Researcher: Which surface of the archaeal DNA-binding repressor ArsR does this antibody Fv cover?

The target is: MNKISNKKNSKKKVPNNIHSPHKCLEVLGNEVRISIIQLLMKEELTVLEICKKLNKEQSLISHSLKQLRECSFVDYKKQGKQNVYYLKSKIFHDKNKTLIEMFIEHSNKYCKNKK

The starting heavy and light chains are: VH: QVQLPESGPRLVKPSETLSLTCSVSGELIDPLLDEFTWIRQHPGKGLEWIGNILVFIPTNYSPSLKTRLTISIDTSKNQFYLRLNSATAADTAVYYCARGKRRYIHETGNAQAMDVWGQGTTVTVSS VL: DIVMTQSPLSLPVTPGEPASISCRSSQSVVRASGANLLDWYLQKPGQSPQLLIYLASNRFSGVPDRFSGSGSGTYFTLKISRVEAEDVGVYYCMQSYDPPYTFGQGTKVEIK

The two are predicted to dock like this:
Amino acid sequence: MNKISNKKNSKKKVPNNIHSPHKCLEVLGNEVRISIIQLLMKEELTVLEICKKLNKEQSLISHSLKQLRECSFVDYKKQGKQNVYYLKSKIFHDKNKTLIEMFIEHSNKYCKNKK
Amino acid sequence: QVQLPESGPRLVKPSETLSLTCSVSGELIDPLLDEFTWIRQHPGKGLEWIGNILVFIPTNYSPSLKTRLTISIDTSKNQFYLRLNSATAADTAVYYCARGKRRYIHETGNAQAMDVWGQGTTVTVSS
Amino acid sequence: DIVMTQSPLSLPVTPGEPASISCRSSQSVVRASGANLLDWYLQKPGQSPQLLIYLASNRFSGVPDRFSGSGSGTYFTLKISRVEAEDVGVYYCMQSYDPPYTFGQGTKVEIK
């Protein structure tokens, strides 16, 4: 049987910004970042493709994707020489949960495992 | 069971504003998944994309209509709208609204294009 | 603007025979992800258009398996393995790769 992970060691290096549901809400409380989420609900896209669809500068989109990725809302896969972004979190597809339940579930799946 | 009835005046005078409403029935508008599109079809001709709207993304307009065209959405009324200013006889067409519900899940890749269309409404621009 | 060119524009068929419609785009309509942003619609006489195929090759729910789509990049094909009387109408390809989204001219399929 698999061992239960050692929680004592993970508590020493807990990053402040990715361990609480309110920090995840703050990341989503931005027009550009919500727009990126809506695009990625529909398809996988590179930074340049997102820039074109939103008519925004690459530095802004790259920064926004970094913030979304730090909270595990998005991730990327390499396809040739490009990073193709996709939604990592599935909370946006769940129709039957309150906002707080969704963000607690997200935090438990992606933030708690870093402990 | 989702339906998209179009409504609005069927006769529009030249230089006036062509205004149409698409009501979404059978489902609430999903502000993240739903994309709404206006398409028109001139008599005896093919389909012409007019523009689309998603709640959080800048609206896209056909370049030939862009200076006269506004597409908007009201999720609280479960409706989306077309306004075309300064109508001319060249705007005479059947107007369709359409909904696309794309849901891409990384592992499954399930996505759909315009899967629900309204019945279309004929708008005539004449004096 | 991406121009979508269909061929043929008129396609008279005998019931039971195959039909094939091509669609060519003036630019690639494939994302870096490999997805082809090309859809097929059918407009039956007197009706609104209906979705047949999305992302080049996926049949929409309820579409008979005699319809199939293929192709990538700039060249796409819709095939009907055995045309039935209910398949008459105008077939359109459409790209949703870059605005303005554009339809092909349409292919009118008629029974001979």
């Amino acid at each position: 049987m698999n061992k239960i992970s050692n929680k004592k060691n993970s508590k020493k290096k807990v990053p402040n910004n990715i361990h609480s549901p309110h920090k995840c809400l703050e990341v989503l409380g931005n027009e550009v970042r919500i727009s990126i989420i809506q695009l990625l609900m529909k398809e996988e896209l590179t930074v340049l493709e997102i820039c074109k669809k939103l008519n925004k500068e690459q530095s802004l989109i790259s920064h926004s994707l970094k913030q979304l990725r730090e909270c595990s809302f998005v991730d990327y896969k390499k396809q040739g020489k490009q990073n193709v972004y996709y939604l990592k979190s599935k909370i946006f597809h769940d129709k039957n949960k309150t906002l707080i339940e969704m963000f607690i579930e997200h935090s438990n799946k992606y933030c708690k495992n870093k402990k | 069971q989702v339906q998209l009835p179009e409504s609005g005046p069927r006769l529009v005078k030249p230089s006036e504003t062509l205004s149409l409403t698409c009501s979404v029935s059978g489902e609430l508008i999903d502000p993240l998944l739903d994309e709404f599109t206006w398409i028109r079809q001139h008599p005896g001709k093919g389909l012409e994309w007019i523009g689309n709207i998603l709640v959080f993304i800048p609206t896209n307009y056909s370049p030939s209509l862009k200076t006269r065209l506004t597409i908007s959405i009201d999720t609280s009324k479960n409706q989306f709208y077309l306004r075309l200013n300064s109508a001319t006889a060249a705007d005479t067409a059947v107007y369709y609204c359409a909904r696309g519900k794309r849901r891409y899940i990384h592992e499954t890749g399930n996505a759909q294009a315009m899967d629900v269309w309204g019945q279309g409404t004929t708008v005539t621009v004449s004096s | 603007d991406i121009v979508m060119t269909q061929s043929p524009l008129s396609l008279p068929v005998t019931p039971g025979e195959p039909a094939s419609i091509s669609c060519r785009s003036s630019q690639s309509v494939v994302r870096a992800s490999g997805a082809n942003l090309l859809d097929w619609y059918l407009q039956k006489p007197g009706q609104s258009p209906q979705l047949l195929i999305y992302l080049a090759s996926n049949r929409f729910s309820g579409v008979p398996d005699r319809f199939s789509g293929s192709g990538s990049g700039t060249y796409f094909t819709l095939k009907i393995s055995r045309v039935e009387a209910e398949d008459v109408g105008v077939y359109y390809c459409m790209q949703s790769y870059d605005p303005p989204y554009t339809f092909g001219q349409g292919t009118k399929v008629e029974i001979k």

Modeller: The heavy-chain loops lie along the target helix bearing Gln38, Met41 and Lys42, while the light chain reaches target Glu43, Glu49, Lys52 and Gln79. Numbering is sequential along each chain, not an antibody scheme. Every structure and outcome here is computed, without experimental confirmation.

Researcher: Heavy-chain phenylalanine 56 to leucine and isoleucine 105 to glutamine, with light-chain aspartate 98 to glutamine: gain, loss, or wash?

Modeller: A large predicted loss. Phe56 lies against target Ile34, Ser35 and Gln38, Ile105 against target His93, and Asp98 pairs with target Lys52. Losing that packing and charge may explain it, but the candidate has no reliable pose.

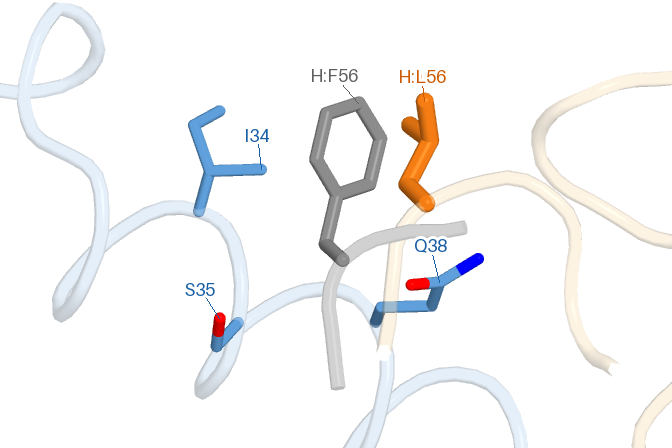
Heavy-chain phenylalanine 56 to leucine, old side chain gray and new orange, with target Ile34, Ser35 and Gln38 in blue. In every panel, a dashed line is a polar contact in that particular model; the text goes by what most predictions agree on, which may be fewer bonds.

Researcher: Do heavy-chain aspartate 34 to asparagine, glutamate 35 to valine and leucine 54 to asparagine improve binding?

Modeller: No, predicted binding is far worse. Leu54 rests on target Gln38 and Lys42, and both acids graze that lysine. Their negative charge may matter, though the new placement is too uncertain to tell.

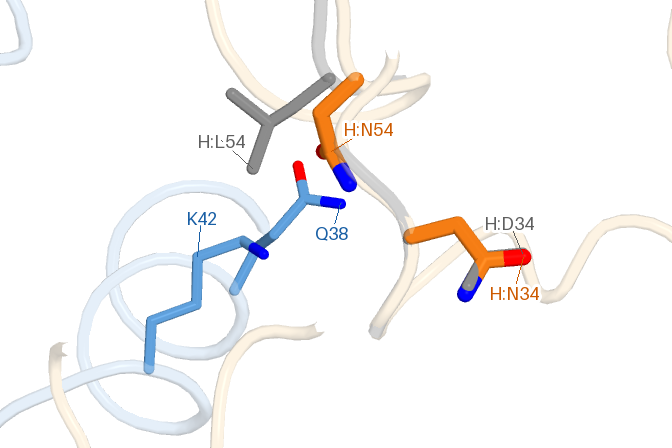
Heavy-chain leucine 54 and aspartate 34 to asparagine, overlaid on the earlier pose by target Gln38 and Lys42.

Researcher: Explain what heavy-chain phenylalanine 56 to threonine and tyrosine 104 to glutamine do.

Modeller: They impair predicted binding. Besides Phe56's packing, this puts at risk Tyr104's contacts with target Met41 through Glu44, including a hydrogen bond to Glu44. Without a dependable pose, neither lost ring can be singled out.

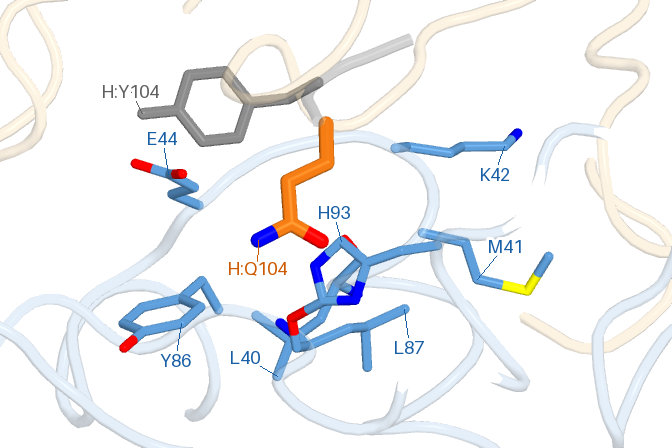
Heavy-chain tyrosine 104 to glutamine near target Met41, Lys42 and Glu44.

Researcher: Say whether heavy-chain lysine 101 to arginine, arginine 103 to isoleucine and tyrosine 104 to serine hurt or help.

Modeller: They help in the prediction, making this the running best. None of the new residues touches the target steadily, but the binder shifts: heavy-chain Val55 bonds through its backbone to target Gln38, and heavy-chain Gln112 and light-chain Tyr101 meet target Lys42, as other contacts there lapse. Removing Arg103 from beside target Lys95 may relieve repulsion.

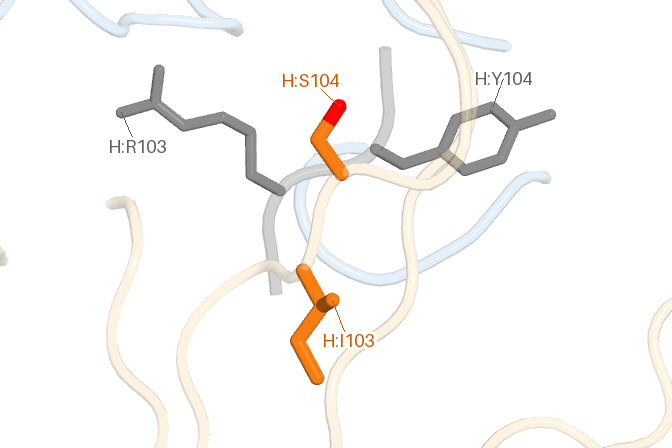
Heavy-chain tyrosine 104 to serine and arginine 103 to isoleucine, with the earlier binder overlaid on this candidate's pose.

Researcher: Heavy-chain leucine 28 to tyrosine and leucine 54 to glutamine: gain, loss, or wash?

Modeller: A predicted wash, so neither is kept. Position 28 has no stable contact either way, and position 54 moves from target Gln38 to Lys42. The pose shifts, trading the Val55, Gln112 and Tyr101 contacts for others nearby.

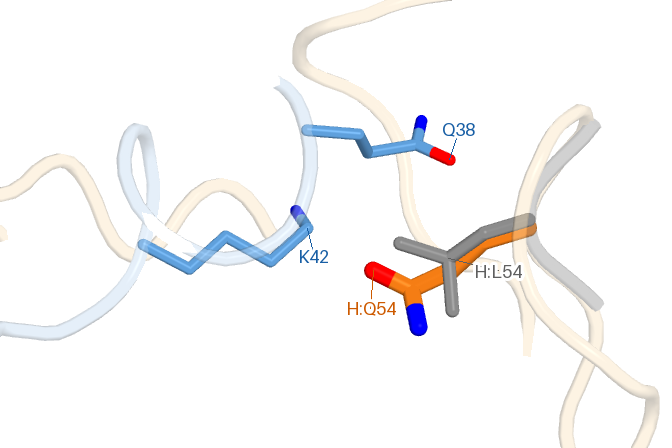
Heavy-chain leucine 54 to glutamine beside target Gln38 and Lys42.

Researcher: Do heavy-chain glutamate 107 to asparagine and glutamine 112 to glutamate, with light-chain arginine 31 to aspartate, improve binding?

Modeller: No, it is predicted to be much worse, with no trustworthy pose. Glu107 has no firm contact, Gln112 touches target Lys42, and Arg31 forms a salt bridge with target Glu43. Putting aspartate against that acid is a plausible cause.

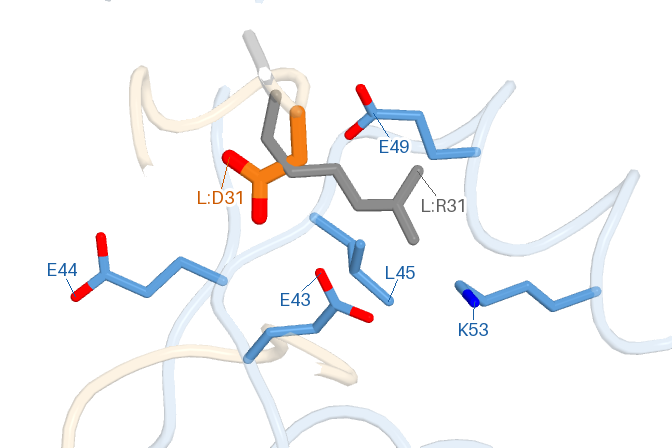
Light-chain arginine 31 to aspartate, overlaid on the earlier pose by target Glu43 and Glu49.

Researcher: Explain what heavy-chain leucine 54 to phenylalanine and light-chain alanine 32 to proline do.

Modeller: They weaken modelled binding. Phe54 adds contact with target Lys42, and Pro32 nestles against target Thr46, Glu49 and Gln82. However, alanine's backbone hydrogen bond to Glu49 disappears, as do the Val55 and Tyr101 bonds. Proline lacks a backbone NH to donate, which may contribute.

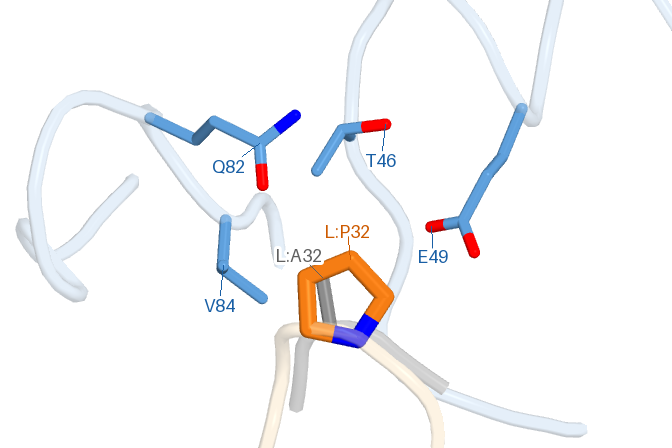
Light-chain alanine 32 to proline among target Thr46, Glu49 and Gln82.

Researcher: Do heavy-chain asparagine 110 to leucine and alanine 111 to leucine, with light-chain leucine 37 to arginine, hurt or help?

Modeller: Neither, by prediction, and the running best stays. Asn110's bonds to the backbone of target Leu40 and Met41 go, and both new leucines only brush target Lys42. Arg37 gains a salt bridge to target Glu43 but sits near Lys42's positive charge, so the effects may cancel.

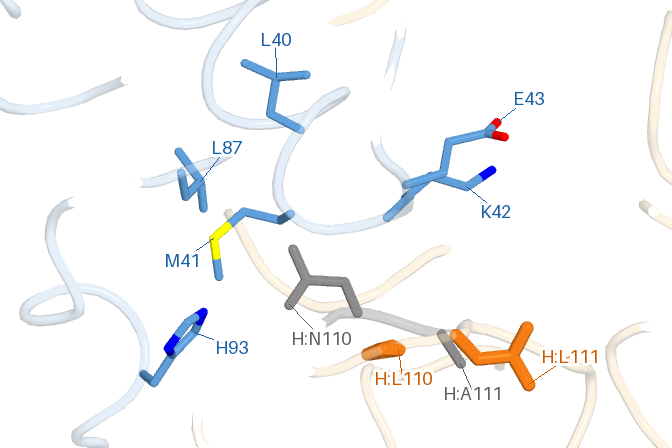
Heavy-chain asparagine 110 and alanine 111 to leucine near target Leu40, Met41 and Lys42.

Researcher: Heavy-chain leucine 54 to glutamine and methionine 114 to glutamate: gain, loss, or wash?

Modeller: A predicted gain, and both enter the running best. Position 54 loosens its contact with target Gln38, and 114 has no steady contact before or after, so neither explains it directly. Heavy-chain Leu32 and Ser104 gain backbone bonds to target Gln38 and Met41, and heavy-chain Pro58 meets target Leu54, while the Val55, Gln112 and Tyr101 contacts go.

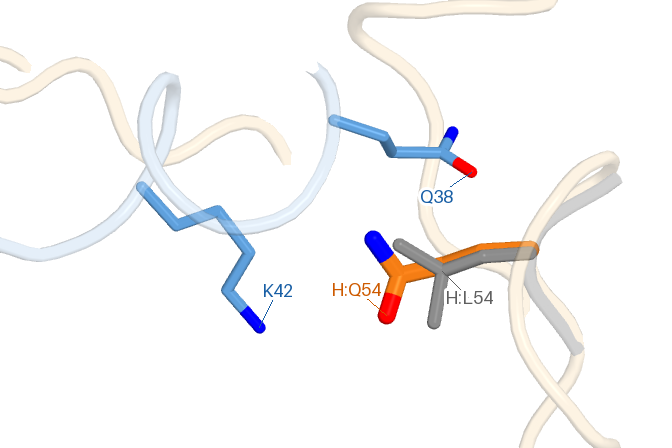
Heavy-chain leucine 54 to glutamine with target Gln38 and Lys42.

Researcher: Do heavy-chain leucine 33 to arginine and light-chain tyrosine 101 to histidine improve binding?

Modeller: No, they are predicted to be roughly neutral and are dropped. Arg33 keeps leucine's contact with target Met41 and reaches target Phe92, His93 and Lys95, while His101 loses a faint touch on target Lys53. The added contacts bring no evident benefit.

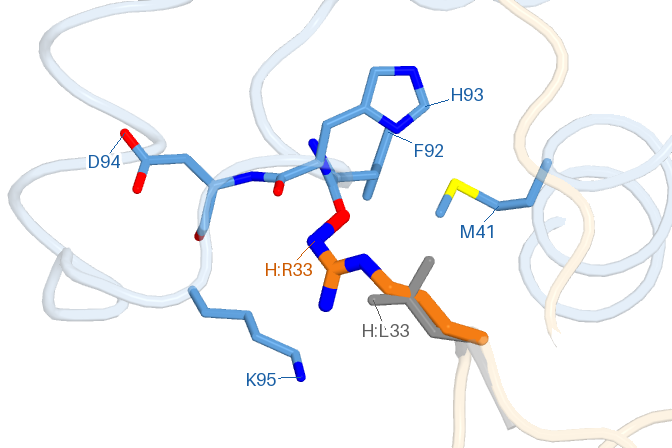
Heavy-chain leucine 33 to arginine near target Met41, Phe92, His93 and Lys95.

Researcher: Explain what heavy-chain arginine 101 to lysine and serine 104 to tyrosine do.

Modeller: These reversions leave predicted binding about unchanged and are not kept. Position 101 stays positive near target Lys95. Position 104 swaps target Glu43 for Glu44 but keeps its backbone bond to target Met41, which either side chain allows. This hints that Ile103 mattered in the earlier gain, though the background now differs.

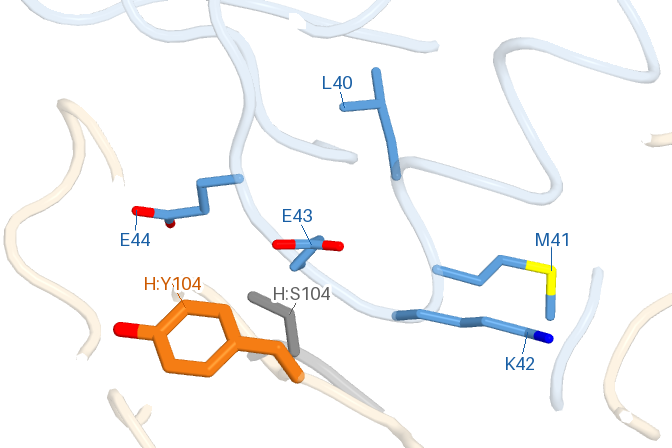
Heavy-chain serine 104 to tyrosine beside target Met41, Glu43 and Glu44.

Researcher: Say whether heavy-chain arginine 101 to threonine and light-chain serine 33 to arginine hurt or help.

Modeller: They hurt predicted binding badly, leaving the pose unresolved. Arg101 lies near target Lys95, and Ser33 against target Glu44. Arginine might seem to suit that acid, but it could be too bulky, or Arg101 could support its own loop.

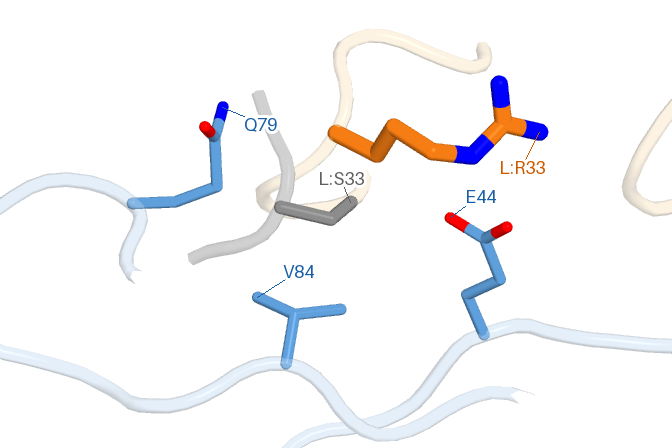
Light-chain serine 33 to arginine near target Glu44, Gln79 and Val84.

Researcher: Heavy-chain glycine 100 to aspartate and light-chain alanine 32 to tyrosine: gain, loss, or wash?

Modeller: A predicted gain, and the new running best. Where glycine had no lasting contact, Asp100 forms a salt bridge and backbone bond with target Lys42. Tyr32 keeps alanine's backbone bond to target Glu49, lays its ring against target Thr46, Gln79, Gln82 and Val84, and bonds to the backbone of target Gln79 and Lys81. Either or both could be responsible.

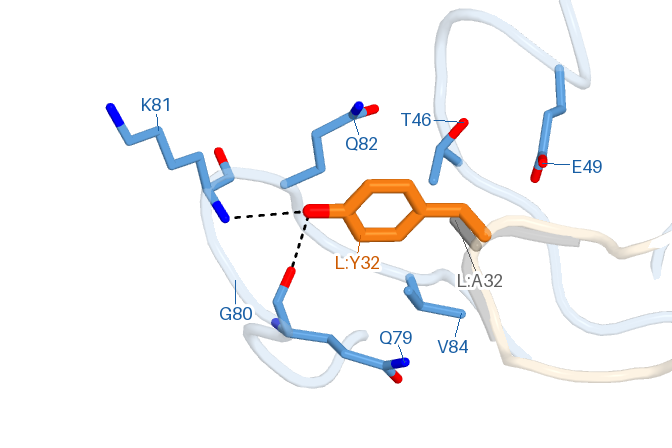
Light-chain alanine 32 to tyrosine among target Thr46, Glu49, Gln79, Lys81, Gln82 and Val84.

Researcher: Do heavy-chain leucine 32 to alanine and light-chain serine 33 to threonine improve binding?

Modeller: No, predicted binding is worse. Alanine retains contact with target Gln38 and Met41 but no longer reaches Ile34 and Phe92, probably leaving that hydrophobic patch underfilled. Thr33 touches target Glu44 and Val84 but loses serine's backbone bond to target Gln79.

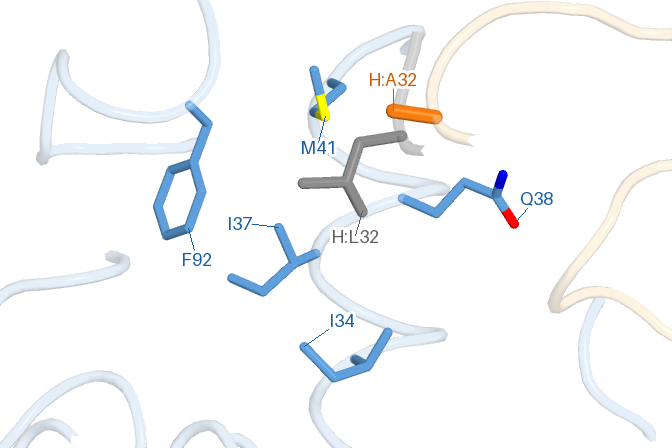
Heavy-chain leucine 32 to alanine by target Ile34, Gln38, Met41 and Phe92.

Researcher: Which design comes out best?

Modeller: The one with heavy-chain Gln54, Asp100, Arg101, Ile103, Ser104 and Glu114, and light-chain Tyr32. It is predicted to bind far better than the start, with moderate confidence in the interface.

Its sequences are: VH: QVQLPESGPRLVKPSETLSLTCSVSGELIDPLLDEFTWIRQHPGKGLEWIGNIQVFIPTNYSPSLKTRLTISIDTSKNQFYLRLNSATAADTAVYYCARDRRISIHETGNAQAEDVWGQGTTVTVSS VL: DIVMTQSPLSLPVTPGEPASISCRSSQSVVRYSGANLLDWYLQKPGQSPQLLIYLASNRFSGVPDRFSGSGSGTYFTLKISRVEAEDVGVYYCMQSYDPPYTFGQGTKVEIK

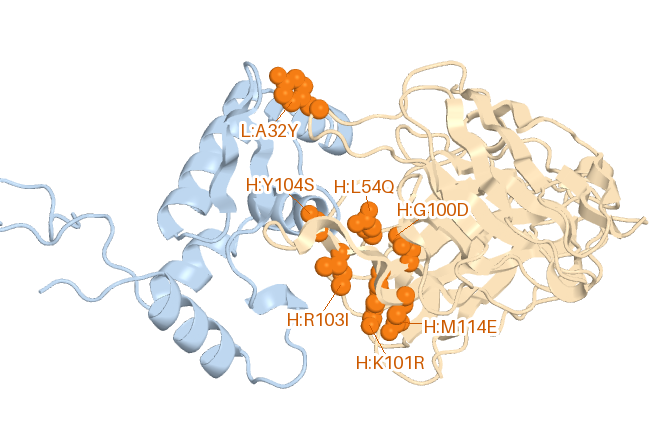
The final complex, target pale blue and binder pale orange, with side chains that differ from the start as orange spheres.

Researcher: What does this target want from a binder?

Modeller: The predictions favor hydrophobic heavy-chain Leu32, Phe56 and Ile57 along the target's Gln38 helix, and backbone bonds to target Gln38 and Met41. They favor complementary charges: heavy-chain Asp100 for target Lys42, light-chain Arg31 for target Glu43, and light-chain Asp98 for target Lys52. Light-chain position 32 suits an aromatic ring that also hydrogen-bonds, with a small serine beside it.

Since mutations come in groups, the cautions are inferences: avoid shrinking heavy-chain 32 or 56, stripping the acids at heavy-chain 34 and 35, reversing the charge at light-chain 31, placing proline at light-chain 32, or enlarging light-chain 33.